A tryptophan stands out from the helical surface of the target, a toxin from cyanobacteria (Cyanophyceae), with acidic and hydrophobic residues for neighbors. The binder is a nanobody modelled against this site.

Target sequence: MNQVFKRPLAETDLDEIWDYIAEDSPERAANFLRKLYTKMQILVASPNIGRKRDELAPGLRSFPYGNYVIFYVPTENGIDVVRVLQGSRDVEQVFQSTEDKAETE

Starting nanobody: QLQLVESGGGLVQAGGSMRLSCAASRNIVNFKMGWHRQAPGKQRELVAKIHGGSTSYADSVKGRFTISRDNTKNTVYLQMNSLKVEDTAVYYCAALDTNEAEVYWGQGTQVTVSS

The predicted pose of the binder on its target:
Amino acid sequence: MNQVFKRPLAETDLDEIWDYIAEDSPERAANFLRKLYTKMQILVASPNIGRKRDELAPGLRSFPYGNYVIFYVPTENGIDVVRVLQGSRDVEQVFQSTEDKAETE
Amino acid sequence: QLQLVESGGGLVQAGGSMRLSCAASRNIVNFKMGWHRQAPGKQRELVAKIHGGSTSYADSVKGRFTISRDNTKNTVYLQMNSLKVEDTAVYYCAALDTNEAEVYWGQGTQVTVSS
Repeated sequence: MNQVFKRPLAETDLDEIWDYIAEDSPERAANFLRKLYTKMQILVASPNIGRKRDELAPGLRSFPYGNYVIFYVPTENGIDVVRVLQGSRDVEQVFQSTEDKAETE
Repeated sequence: QLQLVESGGGLVQAGGSMRLSCAASRNIVNFKMGWHRQAPGKQRELVAKIHGGSTSYADSVKGRFTISRDNTKNTVYLQMNSLKVEDTAVYYCAALDTNEAEVYWGQGTQVTVSS
């Protein structure tokens, strides 16, 4: 049973975070991702501690970690990680762009 | 759980060539593989990396070094041409697993470039 599911775009986000940090230090990248994954497990246990972000997408929540924000949806058996984005990003554009594309199709 | 063993280092004159090998204890097809180096008194720096069909190089070695891998032999190579004294360093093989957030290092192989 997988308690943390990562959507394809979230997997891409994590890979990009790894590459960015690992250019400086692979050990720092591993430590950061390990701690990030630990936070995801905390969200499985307490999925409602993240800030509600229904304005971005139905059921979406956000939880900050370092310079990044975990965007997820609670599920019956855990969480569904939608995106992991740098906190300086304009998240409304990111989620608005995806929402607009889905509506036109 | 993944073991990496570098080989092929040694003494070479400036302008010469050398090929490093990194043998892995198991299949490496899904790992991000790379070579790093650490000169005396300096921090370890990325030299070259390979993931899937994509390669990348530090500016200081572009056009001179080539990374490649043979997944059937679980081996990664670094071909080093036109070597310079400033390439003198211990060269480390690295395998990176993003899903498990793990980094595996070899023990390193010394490359010494004499003028």

Every structure and binding effect described here is inferred by computation, and none is measured. Residues are numbered sequentially along each chain, not by an antibody scheme.

That tryptophan is the target's Trp18. At the start, the binder surrounds it with Lys32 from the CDR1 loop and Leu96, Thr98 and Val103 from CDR3. The binder's framework also takes part: His36 and Trp105 rest against target Pro26, and Trp105 hydrogen-bonds to target Glu27. Each mutant is made from, and compared with, the best design so far, called the incumbent.

If V103L is made, binding to the target is likely to be poorer. The binder's Val103 nestles against target Trp18 and Pro26, whereas the leucine mutant cannot be placed with confidence. Both side chains are hydrophobic, so the trouble may be leucine's extra length or different branching.

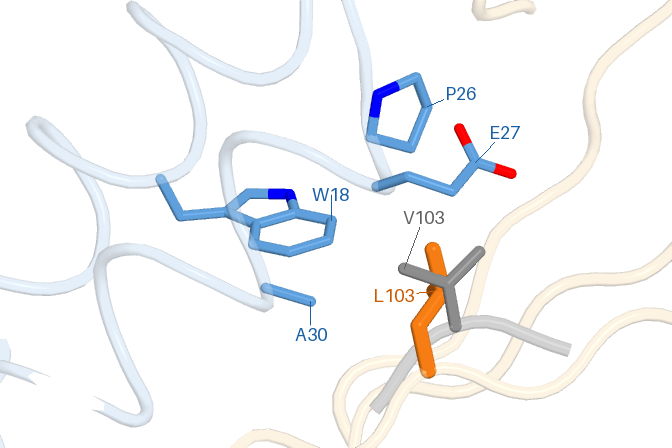
V103L beside target Trp18, Pro26, Glu27 and Ala30, with the old side chain gray, the new one orange and target residues blue. In every panel, a dashed line is a polar contact in that particular model; only those that persist from model to model count as bonds in the text.

The A101Y, E102L form of the binder is predicted to grip the target less tightly. In CDR3, Ala101 lies against target Leu33, Arg34 and Tyr37, and its backbone hydrogen-bonds to Arg34. Tyrosine keeps all but the Tyr37 contact, while position 102 stays peripheral. The binder shifts, gaining a salt bridge from its Lys49 to target Asp19 but pulling Thr98 off Trp18 and Tyr37. The bulky tyrosine is a plausible cause, though the substitutions are not tested separately.

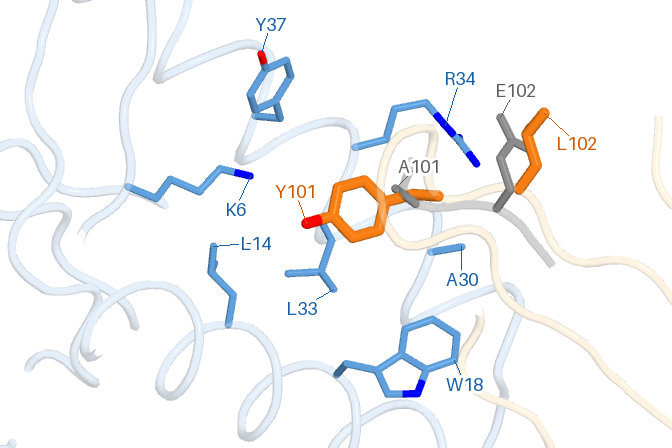
A101Y and E102L, with target residues including Trp18, Leu33, Arg34 and Tyr37.

In this binder, V103F is expected to reduce binding sharply. An aromatic ring replaces the valine beside target Trp18 and Pro26, and again no reliable pose emerges. Leucine hurts and the larger phenylalanine hurts more, which suggests a space with little room to spare.

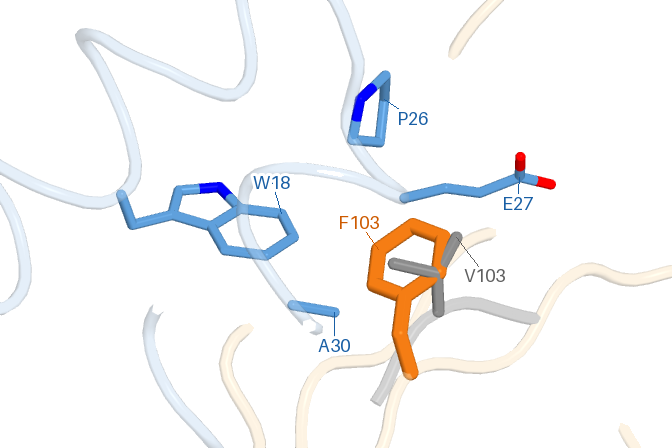
V103F near target Trp18, Pro26, Glu27 and Ala30.

Introducing T98I and N99R into CDR3 greatly increases the binder's predicted affinity. Ile98 preserves threonine's contact with target Trp18 and its backbone hydrogen bond to Tyr37, and also reaches Leu14, Asp15 and Leu33. Arg99, like the asparagine before it, only grazes Tyr37, while binder Lys49 gains a salt bridge to target Asp19. Fuller hydrophobic packing is an attractive explanation, but the credit belongs to the pair. This mutant becomes the incumbent.

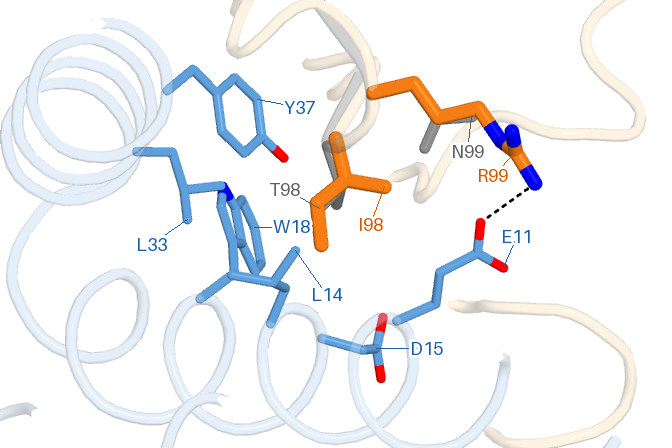
T98I and N99R among target Glu11, Leu14, Asp15, Trp18, Leu33 and Tyr37.

As far as modelled binding goes, K32R is detrimental. In CDR1, Lys32 forms salt bridges with target Asp15 and Asp19 and leans on Trp18. Arginine keeps both bridges but rests against Asp15 instead of the tryptophan. With the charge conserved, the lost ring contact may be the cost. Lysine stays.

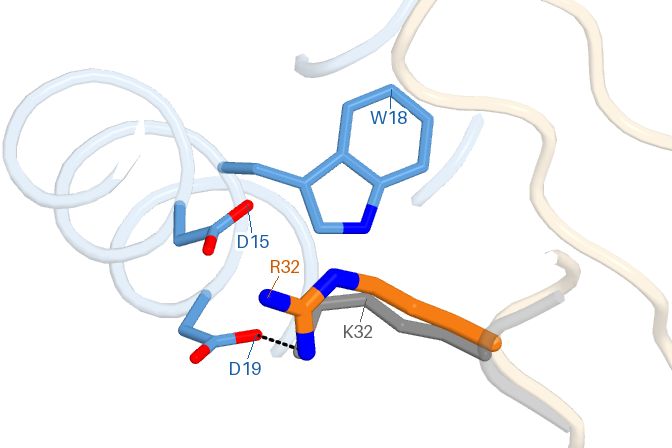
K32R with target Asp15, Trp18 and Asp19.

In the L96E mutant, the binder's hold on the target is computed to be stronger. Leu96 in CDR3 simply lies against target Trp18. Glutamate maintains that contact and adds a hydrogen bond, as a carboxylate can by accepting from the indole NH. This apparently outweighs both its nearness to the target's negatively charged Asp19 and the loss of Ile98's contacts with target Leu14 and Leu33. L96E is carried forward.

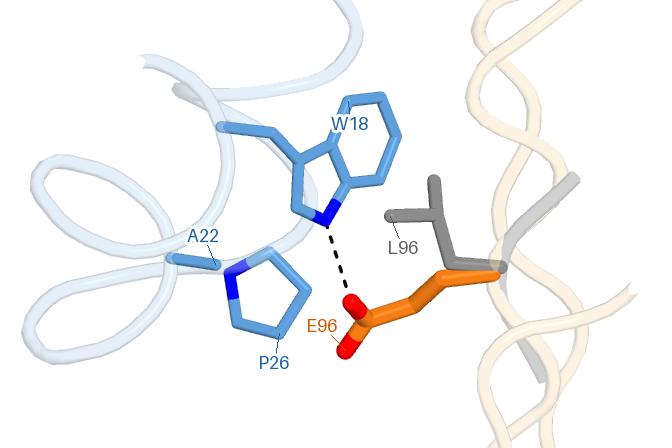
L96E beside target Trp18, Ala22 and Pro26.

If A101S is made, binding is predicted to be much poorer. The incumbent's Ala101 is enclosed by target Ala30, Leu33, Arg34 and Tyr37, and the serine mutant has no trustworthy placement. Serine adds only a hydroxyl, but burying one without a hydrogen-bond partner is costly, and this snug site may offer none.

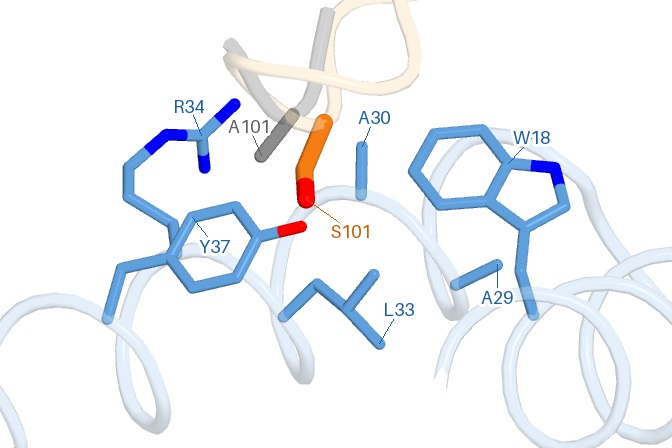
A101S laid onto the earlier design's pose, with target residues including Ala30, Leu33, Arg34 and Tyr37.

The K32Y form of the binder is expected to grip the target far less tightly. Lys32 pairs with target Asp15 and Asp19, which a neutral tyrosine cannot do through charge. The mutant's pose is too uncertain to read contacts from, but losing the positive charge is a likely cause.

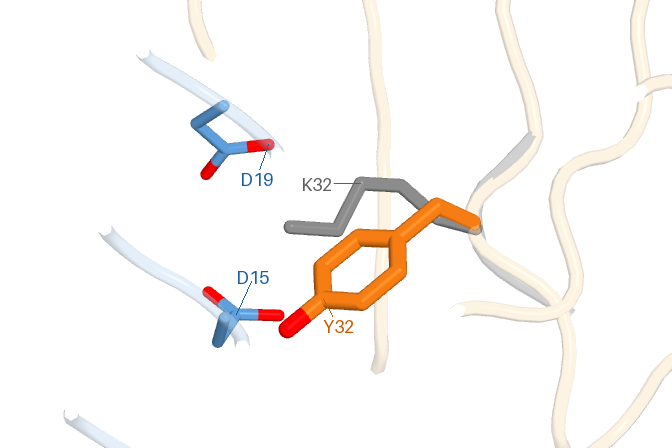
K32Y laid onto the earlier design's pose, near target Asp15 and Asp19.

In this binder, E96R severely reduces predicted binding. Glu96 hydrogen-bonds to target Trp18, and with arginine there the complex has no dependable model. A positive charge might seem to suit nearby target Asp19, but arginine cannot accept the indole's hydrogen bond, and it is also longer.

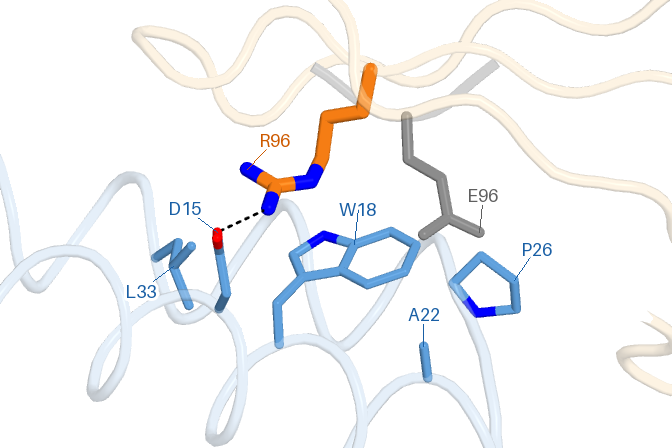
E96R among target Asp15, Trp18, Ala22, Pro26 and Leu33.

Introducing K32R into the present incumbent increases its computed affinity. Where lysine bridges target Asp15 and Asp19, arginine settles against Asp19 and pairs with it alone. Meanwhile, binder Arg99 takes up a salt bridge to Asp15 and lies against target Glu11. The same substitution was unfavorable before Glu96 arrived. One possible reason is that lysine no longer has a Trp18 contact to give up, so a rejected substitution can deserve another look once its surroundings change. K32R joins the incumbent.

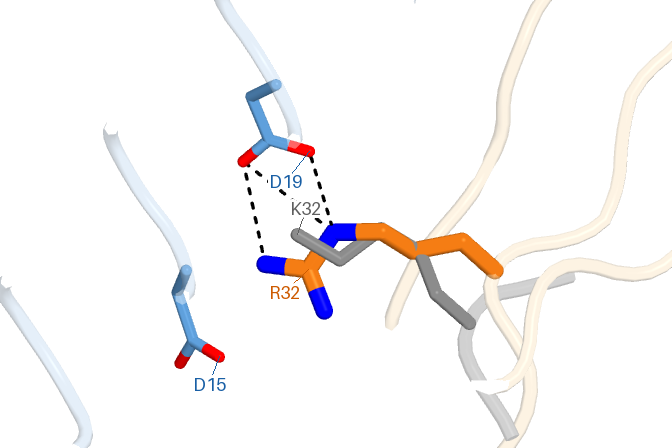
K32R next to target Asp15 and Asp19.

As far as predicted binding goes, R99D together with A101G is highly detrimental. The incumbent's Arg99 forms salt bridges with target Glu11 and Asp15, whereas aspartate shares their charge and merely brushes Tyr37. Gly101 retains the backbone hydrogen bond to target Arg34 but loses alanine's packing against Leu33, Arg34 and Tyr37. Either loss could matter, and a new bridge from binder Arg32 to Asp15 does not make up for them.

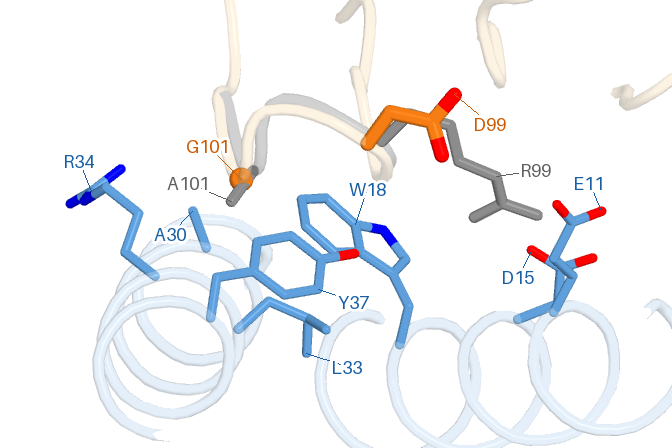
R99D and A101G, with target residues including Glu11, Asp15, Leu33, Arg34 and Tyr37.

In the E96F mutant, the binder's modelled hold is much weaker. Phenylalanine touches target Trp18, Ala30 and Leu33 but gives up the hydrogen bond to Trp18 and the contact with Pro26. Along the loop, Ile98 leaves Trp18, and Arg99 loses its Glu11 packing and Asp15 bridge. Binder Arg32 and Lys49 gain salt bridges, but these seem poor compensation for a disturbed CDR3.

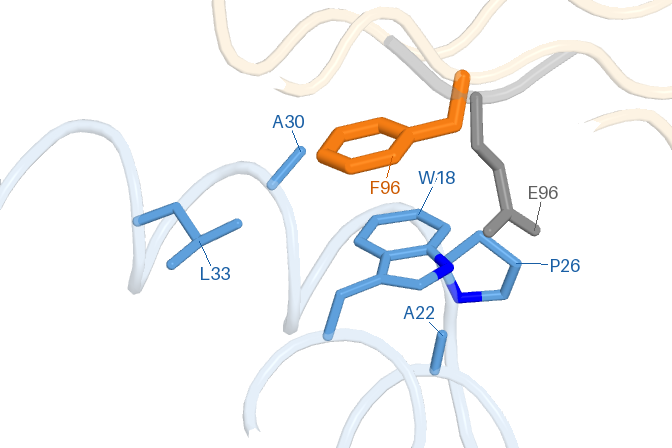
E96F among target Trp18, Ala22, Pro26, Ala30 and Leu33.

If R32S and R99F are made, binding is expected to be far poorer. These arginines, in CDR1 and CDR3, between them engage target Glu11, Asp15 and Asp19. Neither replacement is charged, and the mutant finds no convincing pose. Leaving the acidic patch without these partners is the probable cause, although each substitution's share is unknown.

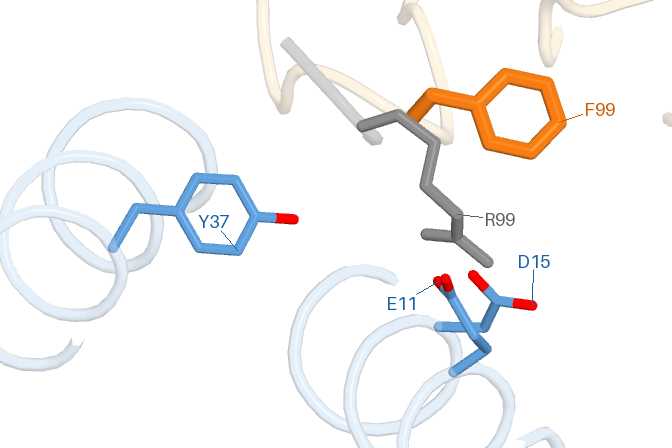
R99F laid onto the earlier design's pose, near target Glu11, Asp15 and Tyr37.

The E102R form of the binder is predicted to grip the target about as tightly. Either side chain at this CDR3 position only skims target Trp18 and Ala30, which may be why a charge reversal is tolerated. Binder Arg99 does lose its packing on target Glu11 and its bridge to Asp15, and the contacts do not explain why that costs so little. The incumbent keeps Glu102.

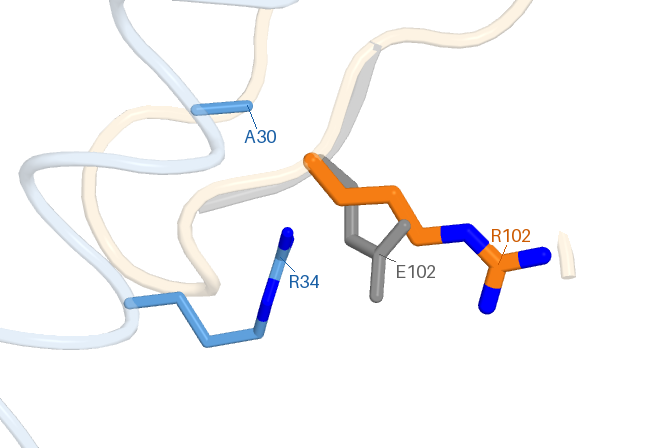
E102R beside target Ala30 and Arg34.

In this binder, I98T with R99N greatly reduces computed binding. Both positions return to their starting residues. Thr98 still touches target Trp18, keeps the backbone bond to Tyr37 and even hydrogen-bonds to Asp15, but Asn99 cannot replace the salt bridges to Glu11 and Asp15. Although binder Arg32 picks up Asp15, the Ile98 and Arg99 pair evidently remains valuable.

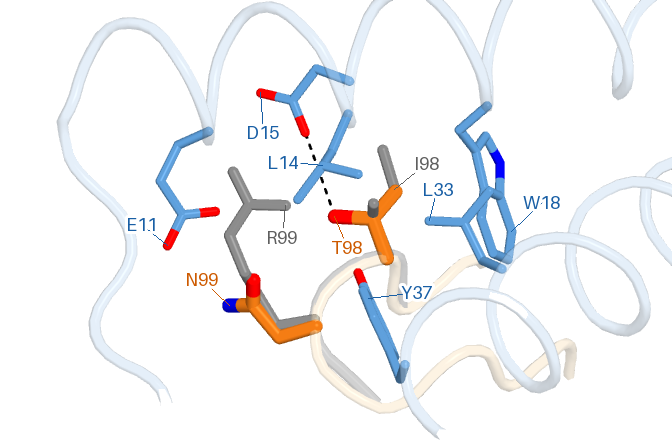
I98T and R99N among target Glu11, Leu14, Asp15, Trp18, Leu33 and Tyr37.

Introducing R99I into the binder decreases its predicted affinity. Isoleucine forfeits the salt bridges to target Glu11 and Asp15 and makes only glancing contact with Tyr37. New bridges, from binder Arg32 to target Asp15 and from binder Glu102 to target Arg34, do not close the gap. Because position 99 changes alone, this supports a contribution from the arginine itself.

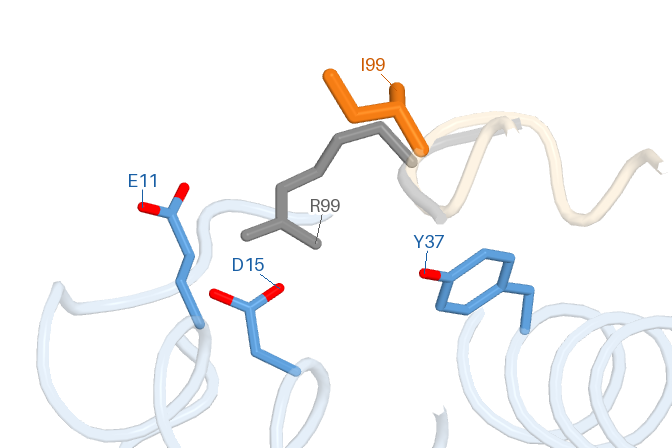
R99I near target Glu11, Asp15 and Tyr37.

As far as expected binding goes, E96Y is detrimental. Tyrosine retains glutamate's contacts with target Trp18 and Pro26 but not its hydrogen bond, while binder Arg32 and Lys49 gain bridges to target Asp15 and Asp19, respectively. It costs less than phenylalanine, perhaps because Ile98 and Arg99 keep their contacts. Glutamate stays.

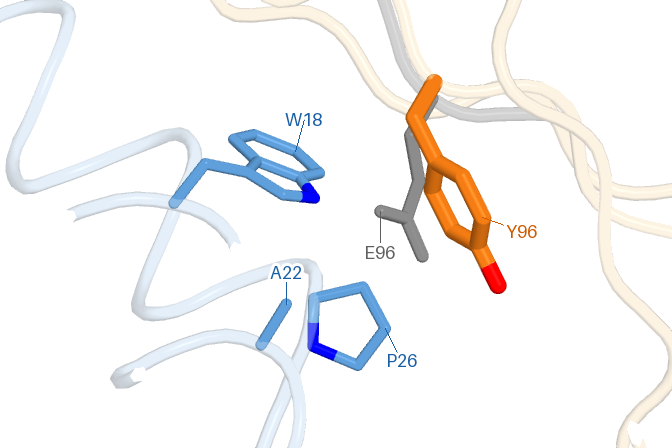
E96Y beside target Trp18, Ala22 and Pro26.

The best design overall carries K32R, L96E, T98I and N99R. It is predicted to bind far better than the starting nanobody, and its interface is modelled with confidence.

Final nanobody: QLQLVESGGGLVQAGGSMRLSCAASRNIVNFRMGWHRQAPGKQRELVAKIHGGSTSYADSVKGRFTISRDNTKNTVYLQMNSLKVEDTAVYYCAAEDIREAEVYWGQGTQVTVSS

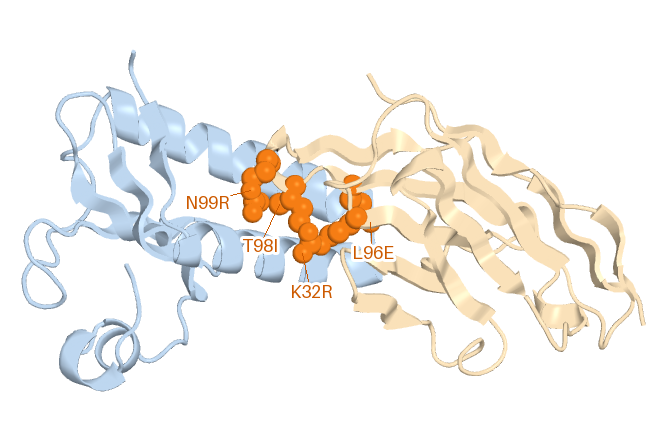
The whole final complex, with the target pale blue, the binder pale orange and the side chains changed by K32R, L96E, T98I and N99R as orange spheres.

The predictions favor a binder that surrounds target Trp18 with close packing and a hydrogen-bond acceptor. Glutamate is preferred at binder position 96, where it is the only residue tried that shows this bond, and leucine, arginine and both aromatics fare worse. Ile98, favored in company with Arg99, lies against the same ring while its backbone holds target Tyr37.

Opposite target Glu11, Asp15 and Asp19, the predictions favor long, positive side chains at binder positions 32 and 99, with arginine overtaking lysine at 32 only once Glu96 is present. They favor compact nonpolar residues in the tight spaces: alanine at 101 against target Leu33, Arg34 and Tyr37, and valine at 103 against Trp18 and Pro26. Framework His36 and Trp105 cover target Pro26 but are never varied, and position 102 tolerates either charge. The changes to avoid are extra bulk at 103, a departure from alanine at 101, loss of the acceptor at 96 and removal of the positive charge at 32 or 99.